# Exploring a nanobody interface with an MPN domain protein

The target is an MPN domain-containing protein from the FCB group.

Target sequence: MDTVEVDTAAWERIEVHALKDYPEECCGLLIQTAEGDAVVHPCENIQNKLHEQDPETHPRTPKTAYRMDDLQVARVLKETEDAGGRLSVIYHSHIDCDAYFSEEDQNAAQFFGEPAYPGVTYLVVSVVDRKIENRKAFAWSDATSQFEEVPLKLV

Starting nanobody (numbered sequentially, like the target): QVQLQESGGGLVQAGGSLRLSCAASGSIDDFTFLDWDRQAPGKQRELVATITFLSILFYADSVKGRFTISRDNAKNTVYLQMNSLKPEDTAVYYCNAGLGFLPARSPNYWGQGTQVTVSS

Predicted complex (target, then binder):
Amino acid sequence: MDTVEVDTAAWERIEVHALKDYPEECCGLLIQTAEGDAVVHPCENIQNKLHEQDPETHPRTPKTAYRMDDLQVARVLKETEDAGGRLSVIYHSHIDCDAYFSEEDQNAAQFFGEPAYPGVTYLVVSVVDRKIENRKAFAWSDATSQFEEVPLKLV
Amino acid sequence: QVQLQESGGGLVQAGGSLRLSCAASGSIDDFTFLDWDRQAPGKQRELVATITFLSILFYADSVKGRFTISRDNAKNTVYLQMNSLKPEDTAVYYCNAGLGFLPARSPNYWGQGTQVTVSS
Repeated sequence: MDTVEVDTAAWERIEVHALKDYPEECCGLLIQTAEGDAVVHPCENIQNKLHEQDPETHPRTPKTAYRMDDLQVARVLKETEDAGGRLSVIYHSHIDCDAYFSEEDQNAAQFFGEPAYPGVTYLVVSVVDRKIENRKAFAWSDATSQFEEVPLKLV
Repeated sequence: QVQLQESGGGLVQAGGSLRLSCAASGSIDDFTFLDWDRQAPGKQRELVATITFLSILFYADSVKGRFTISRDNAKNTVYLQMNSLKPEDTAVYYCNAGLGFLPARSPNYWGQGTQVTVSS
């Protein structure tokens, strides 16, 4: 699988976001504009609102789960499409654990056993004790029919 | 408030085709997904096909290669072209629409349903 390249300035914005939200999981989008620029869109993690409103359906808090605001995401993606750009990365953080792609992450990235967003890379950022511990990229593998870790390079 | 109305159902012989339409009373551009679901007697409602506002298409395995979802935003209409129909496709078909960042989705609006009956 090919190495995923992430713009260094975009990564730095993601780091800031992950550290700011600690000890809650952060989440957001990385957009490639039609001009080739990388733009980070931090998203609100609404998991706490979901947990408070319906704890039976949403038993987890934002310390162990994330959910992006659907309207915020729709606005970003609509504006991106209208301007000729594309969604390149969906990112989230893990709190006080490693940057791995859990069964829950696999399920959140798939729909009907296919990538929910074809061609998109998932970036997981590990924040341990208020520090960035690790980061890993995951991309769809047709061979295994799931997301697999791929090499990540800052550019 | 958007209302959805299905049409195009009916009785058809196995191997035949039908095209379902779902007319919306308002713009479908505001939804992140548009679905067709179906429910056969005594069975749970199941998702059949999805089209996202990014034009990404998903199909249940039972209909893949036979059914095609599409939309016409100018007419605020969603379609389900059903080919090579089988008796097992007999069900009430519902369209629905809402917001969601897949796979999470919560339909905000449902149609009333249209009956499809496929005879042997």

Every structure and binding effect described here is a computational prediction, not a measurement.

## CDR3 and CDR2 contacts

If F101->H is made, the binder is predicted to bind the target far worse. In the starting design, our first parent, this CDR3 phenylalanine rests against the target's M68, V73, I90 and Y117 and makes a backbone hydrogen bond to D70. The histidine candidate cannot be placed reliably on the target, so its contacts are unknown. A likely explanation is that histidine's polar nitrogens find few partners in such a greasy pocket.

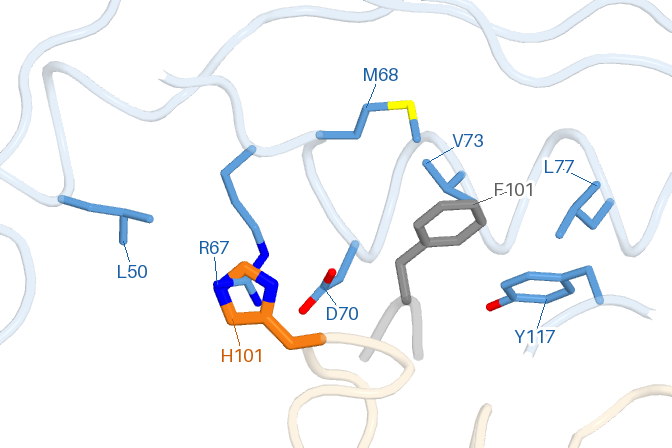
F101->H laid onto the parent's pose near target M68, D70, V73 and Y117, with the old side chain gray, the new one orange and target residues blue. Each close-up shows one of several predicted models, with close polar atoms joined by dashes; some don't hold up in repeat predictions, and the text doesn't count them.

The predicted verdict on F53->E/L54->Y is much weaker binding. In the parent's CDR2, F53 lies against target L77 and K78, and L54 against E81 and Y117. Again, no dependable complex emerges. Glutamate might seem a good partner for K78, but it gives up nonpolar surface and brings negative charge near E81, while tyrosine demands more room than leucine. Either substitution could be responsible.

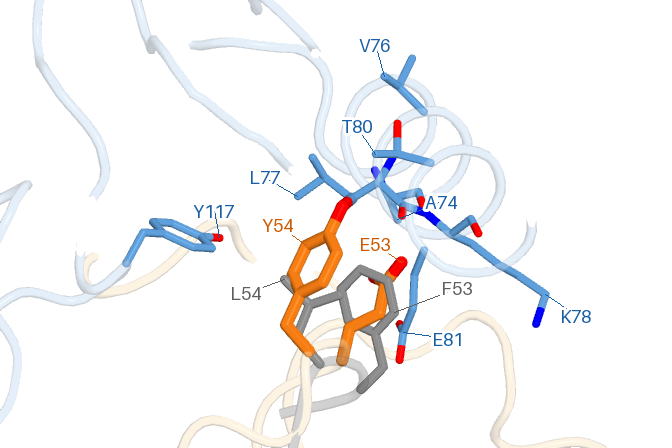
F53->E and L54->Y near target L77, K78, E81 and Y117.

For F53->R/F58->K, the model gives severely impaired binding. Besides losing F53, this candidate removes the CDR2 ring that meets target F111, F112 and A116, and its position on the target becomes uncertain. There are acidic target residues nearby, E81 and E114, but flexible, charged side chains are probably poor replacements for rings that cover hydrophobic surface.

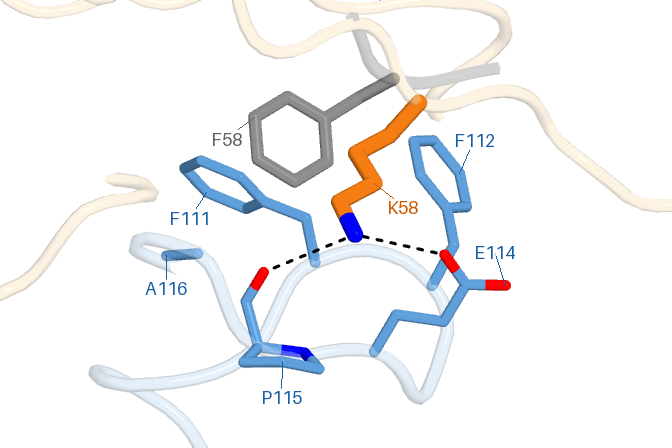
F58->K beside target F111, F112, E114 and A116.

After I56->A/R105->V, the binder likely binds far more loosely. The parent's I56, in CDR2, contacts target Y117 and P118, while R105, in CDR3, leans on F111. Both replacements are shorter and may fail to reach these partners, though without a trustworthy pose that remains a guess. The starting design stays the parent.

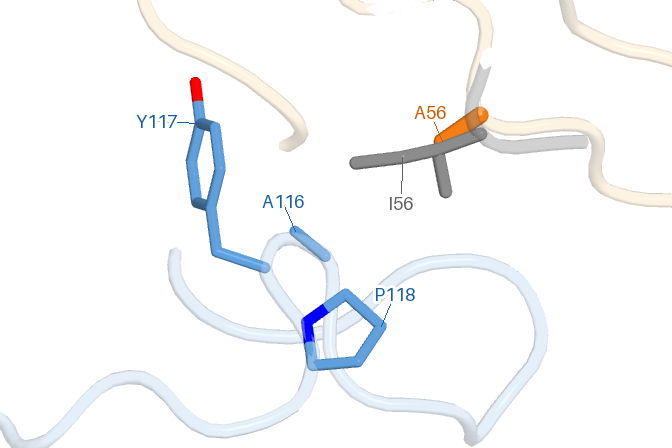
I56->A beside target A116, Y117 and P118.

## CDR3 positions 102 to 104

A104->Y is predicted to strengthen binding. The binder's alanine only grazes target R67, whereas tyrosine settles against both R67 and A108. A broad aromatic ring suits the flat, charged end of an arginine, and here it appears to fill space that alanine leaves empty. As the only substitution, it can take the credit, and this candidate becomes the parent.

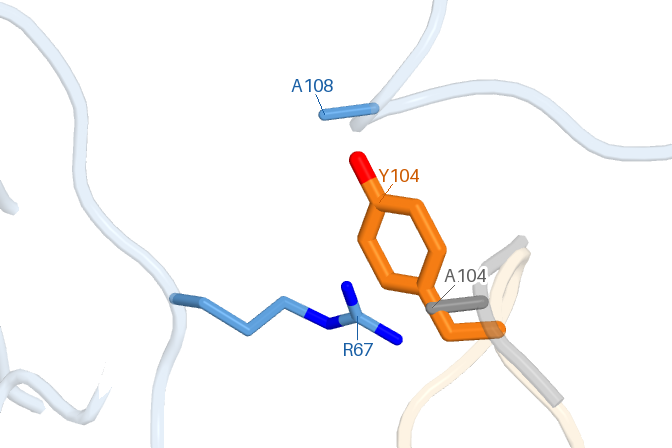
A104->Y next to target R67 and A108.

With L102->F/P103->Y, we can expect the binder to bind much worse. The parent's L102 touches target F111 and Y117 and hydrogen bonds to Y117 through its backbone, while P103 sits against A108. The candidate has no convincing docked arrangement. Adding large rings side by side may crowd this stretch, and removing proline may loosen the loop.

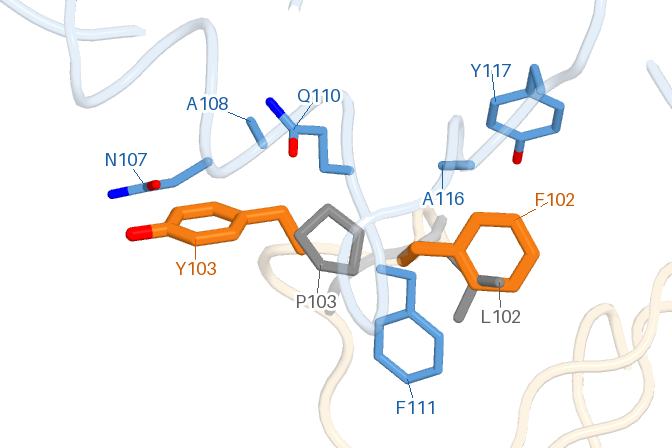
L102->F and P103->Y among target A108, F111, A116 and Y117.

For P103->L alone, the computed verdict is also a steep decline. The binder's proline contacts target A108, and although leucine is hydrophobic too, the model cannot settle on a complex. Since both leucine and tyrosine appear in poor candidates, proline's compact shape or its restraint on the backbone probably matters. The parent keeps P103.

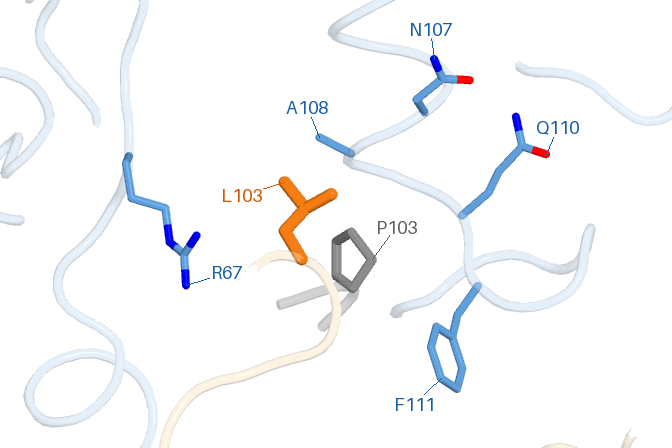
P103->L near target N107, A108, Q110 and F111.

The model reports impaired binding for Y104->P. Proline merely brushes target R67 and gives up tyrosine's contact with A108. The effect also spreads: binder L102 loses both its contact with F111 and its backbone hydrogen bond to Y117. Binder F58 gains contacts with target E114 and P115, but the gains evidently do not compensate. Proline seems to remove a useful ring and disturb the loop as well, so Y104 stays.

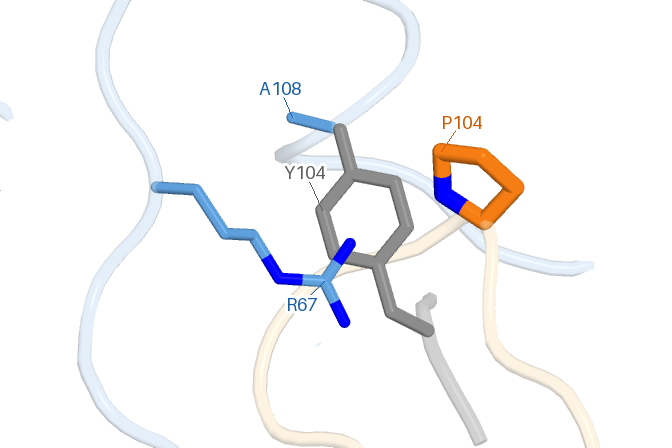
Y104->P next to target R67 and A108.

## Across CDR2 and CDR3

After F58->H/F101->L, the binder likely binds far more tightly. H58 keeps the old ring's contacts with target F111, F112 and A116, and adds hydrogen bonds to E114 and the backbone of A116. L101 still meets M68, V73, I90 and Y117, although it loses phenylalanine's contact with L77 and the backbone hydrogen bond to D70. Elsewhere, binder D29 forms a salt bridge with target K78, and binder F53 and L54 reach E81 and T80, respectively.

Histidine plausibly suits position 58 because that site offers polar partners beside its aromatic surface, while the pocket around position 101 is mostly nonpolar. We cannot divide the benefit between the two substitutions, and both pass into the new parent.

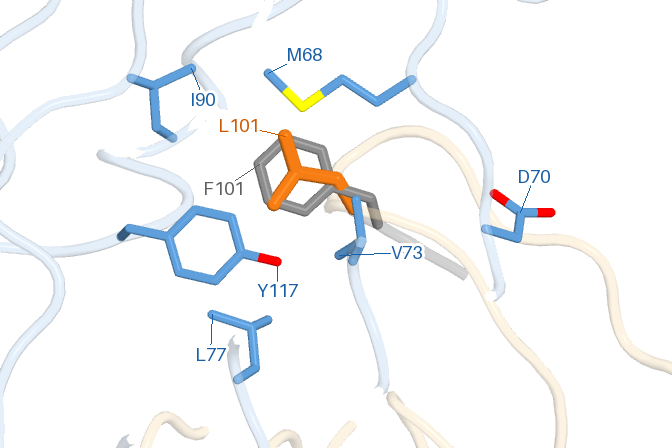
F101->L among target M68, V73, L77, I90 and Y117.

F53->W/L102->Q is predicted to weaken binding greatly. Tryptophan keeps target L77 and E81 and reaches L87 and Y117, but lets go of K78. Glutamine lies against A108 and Y117, without leucine's contact with F111 or its backbone hydrogen bond. The salt bridge from binder D29 to target K78 disappears too, as does a backbone hydrogen bond from binder L54 to E81. The larger ring's new contacts apparently cannot offset these losses.

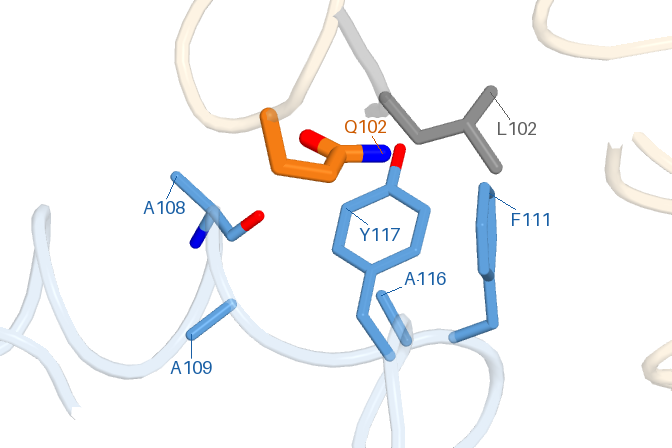
L102->Q near target A108, F111, A116 and Y117.

If we make L99->I/L102->Q, predicted binding is again far worse. In CDR3, I99 touches target D70 and L71 just as leucine does. Q102, however, makes only glancing contact with Y117, losing F111 and the backbone hydrogen bond. The D29 and L54 bonds lost in the previous candidate are missing here as well. Glutamine is the common factor and the natural suspect, being polar where leucine meets aromatic rings, but it is never tested alone.

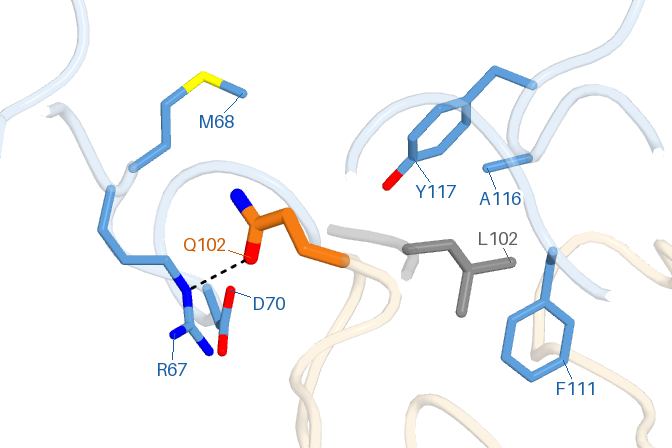
L102->Q with target D70, F111, A116 and Y117 nearby.

The modelled verdict on L101->F/Y104->R is a large loss of binding. Restoring the binder's phenylalanine keeps the pocket contacts and regains target L77. Arginine at 104 loses A108 and puts a positive charge close to target R67, and binder D29 again loses its salt bridge. Since earlier parents accommodate F101, charge repulsion is the likelier culprit, though the pair does not prove it.

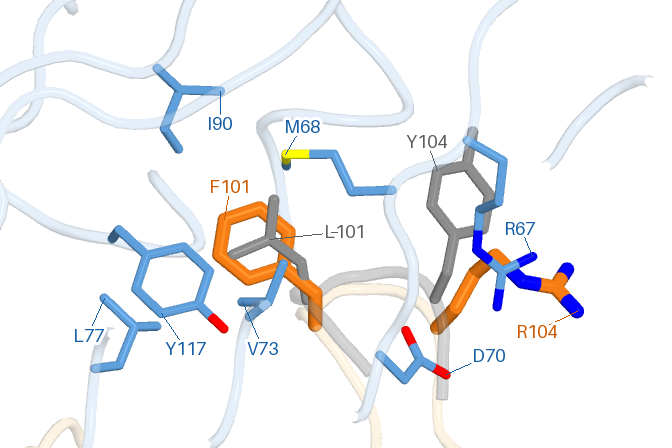
L101->F and Y104->R near target R67, M68, V73, L77 and I90.

The model's output for S55->I/Y104->L is strongly impaired binding. In CDR2, isoleucine turns serine's faint contact with target E81 into a fuller one, though a hydrocarbon has little to offer a carboxylate. Leucine at 104 hardly reaches R67 and misses A108. This fits the idea that the position benefits from tyrosine's broad ring, with hydrophobicity alone being insufficient. Neither substitution is kept.

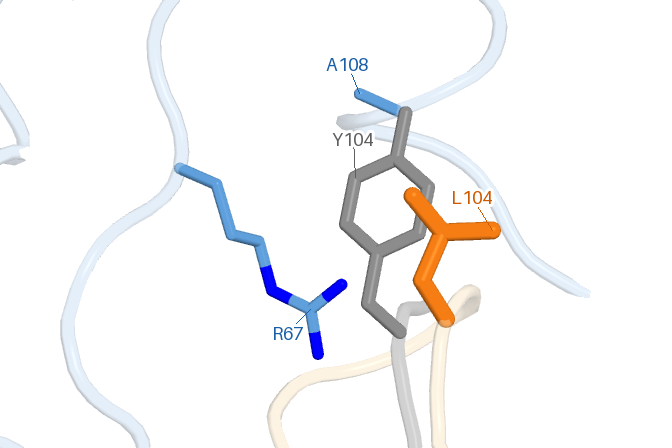
Y104->L next to target R67 and A108.

## CDR2 and its neighbors

After Y59->V, the binder likely binds much more loosely. This CDR2 position only skims target F112, whether it holds tyrosine or valine, so the contacts do not explain the result. Tyrosine may support the nanobody's own structure next to H58, and the parent retains it.

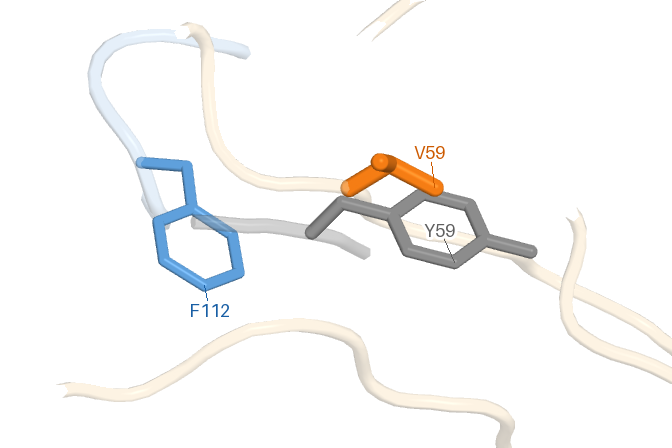
Y59->V near target F112.

F53->I/I56->T strengthens predicted binding. I53 keeps target L77 and K78 but leaves E81, while T56 keeps P118 but leaves Y117. Between them, binder L54 gives up T80 and E81, including its backbone hydrogen bond, and now lies against L77, L87 and Y117. The smaller side chains may let the loop settle so that its leucine finds more hydrophobic company. Neither substitution is tested separately, and both carry forward into the new parent.

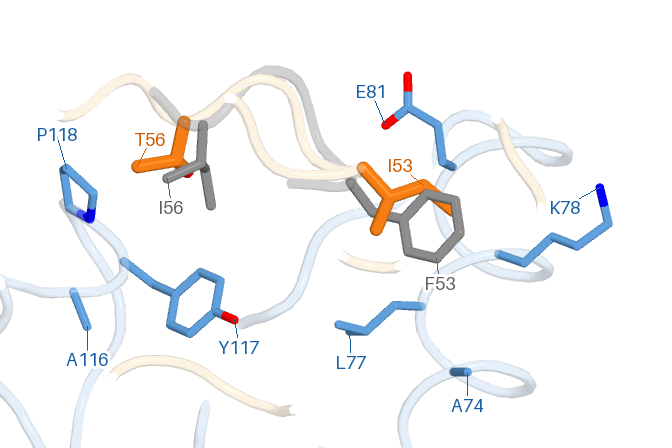
F53->I and I56->T with target L77, K78, E81, Y117 and P118.

With L54->V/L102->I, the binder is expected to bind worse. The shorter V54 loses target L77 and L87, keeping Y117 and touching E81 instead. I102 preserves leucine's contacts and backbone hydrogen bond and adds A116, while binder P103 shifts from F111 to A116. The lost hydrophobic contacts at position 54 are the more obvious cost, although isoleucine's branching could also alter the CDR3 fit.

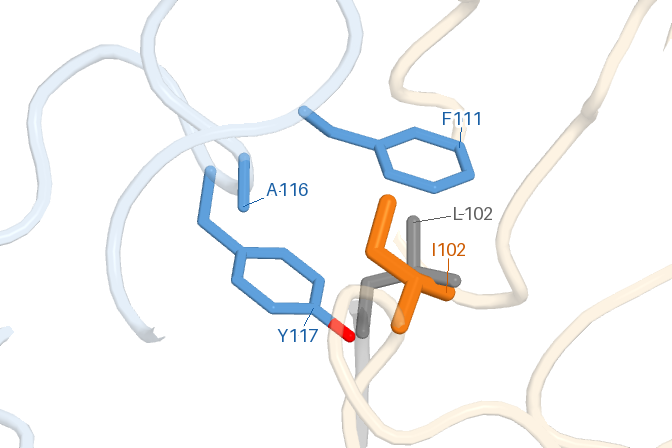
L102->I beside target F111, A116 and Y117.

For T56->L/L102->W, the predicted verdict is far weaker binding. L56 adds target F111 and A116 to its contact with P118. W102 spreads over Q110, F111, F112 and A116, hydrogen bonds to the backbone of Q110 and keeps the backbone bond to Y117. But binder H58 loses its hydrogen bond to E114, and binder D30 its salt bridge with K78. Relief of a like-charge approach between binder D29 and target D82 does not rescue the candidate. Both enlarged side chains converge on the same target loop, where they may push the rest of the binder out of position, so the parent stands.

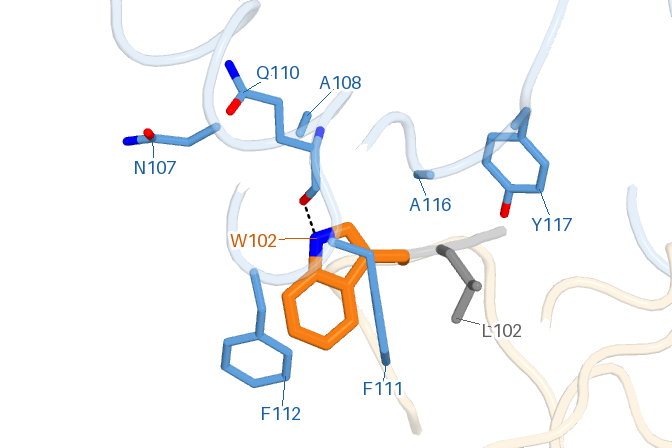
L102->W among target Q110, F111, F112, A116 and Y117.

## The whole interface

The best design carries F53->I/I56->T/F58->H/F101->L/A104->Y. It is predicted to bind far better than the starting nanobody, with a confidently modelled interface.

Final sequence: QVQLQESGGGLVQAGGSLRLSCAASGSIDDFTFLDWDRQAPGKQRELVATITILSTLHYADSVKGRFTISRDNAKNTVYLQMNSLKPEDTAVYYCNAGLGLLPYRSPNYWGQGTQVTVSS

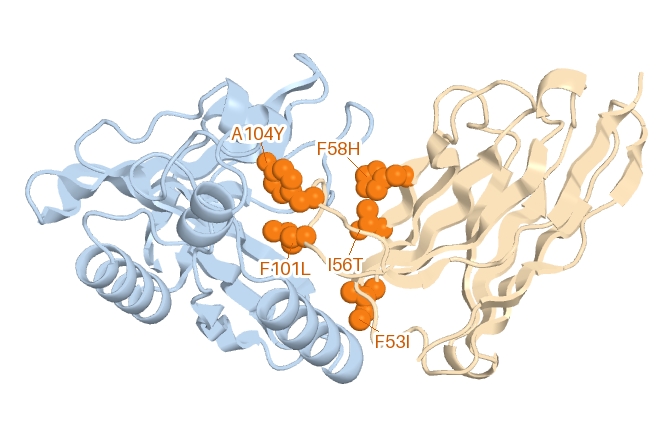
The final complex, with the target pale blue, the binder pale orange and side chains that differ from the start shown as orange spheres.

What this target wants, according to the predictions, is a close hydrophobic fit with a few well-placed polar bonds. In CDR3, they favor a nonpolar residue such as leucine at 101 for the target's M68, V73, I90 and Y117 pocket. They also favor L102 against F111 and Y117 with its backbone hydrogen bond intact, proline at 103, and tyrosine at 104 against R67 and A108.

In CDR2, the favored combination is moderate in size: I53 against target L77 and K78, L54 reaching L77, L87 and Y117, and T56 against P118. Histidine at 58 covers F111 and F112 while hydrogen bonding to E114 and A116, and Y59 is worth keeping despite its minimal contact. Around these, binder L47, T50 and R105 also meet F111, D29 and D30 pair with target K78, and K64 pairs with E114, although only R105 among them is ever varied.

The clearest things to avoid are histidine at 101, leucine at 103, proline at 104 and valine at 59, each of which lowers predicted binding on its own. Paired substitutions also argue, less directly, against charged residues at 53 and 58, a positive charge facing target R67, and polar or bulky replacements for L102.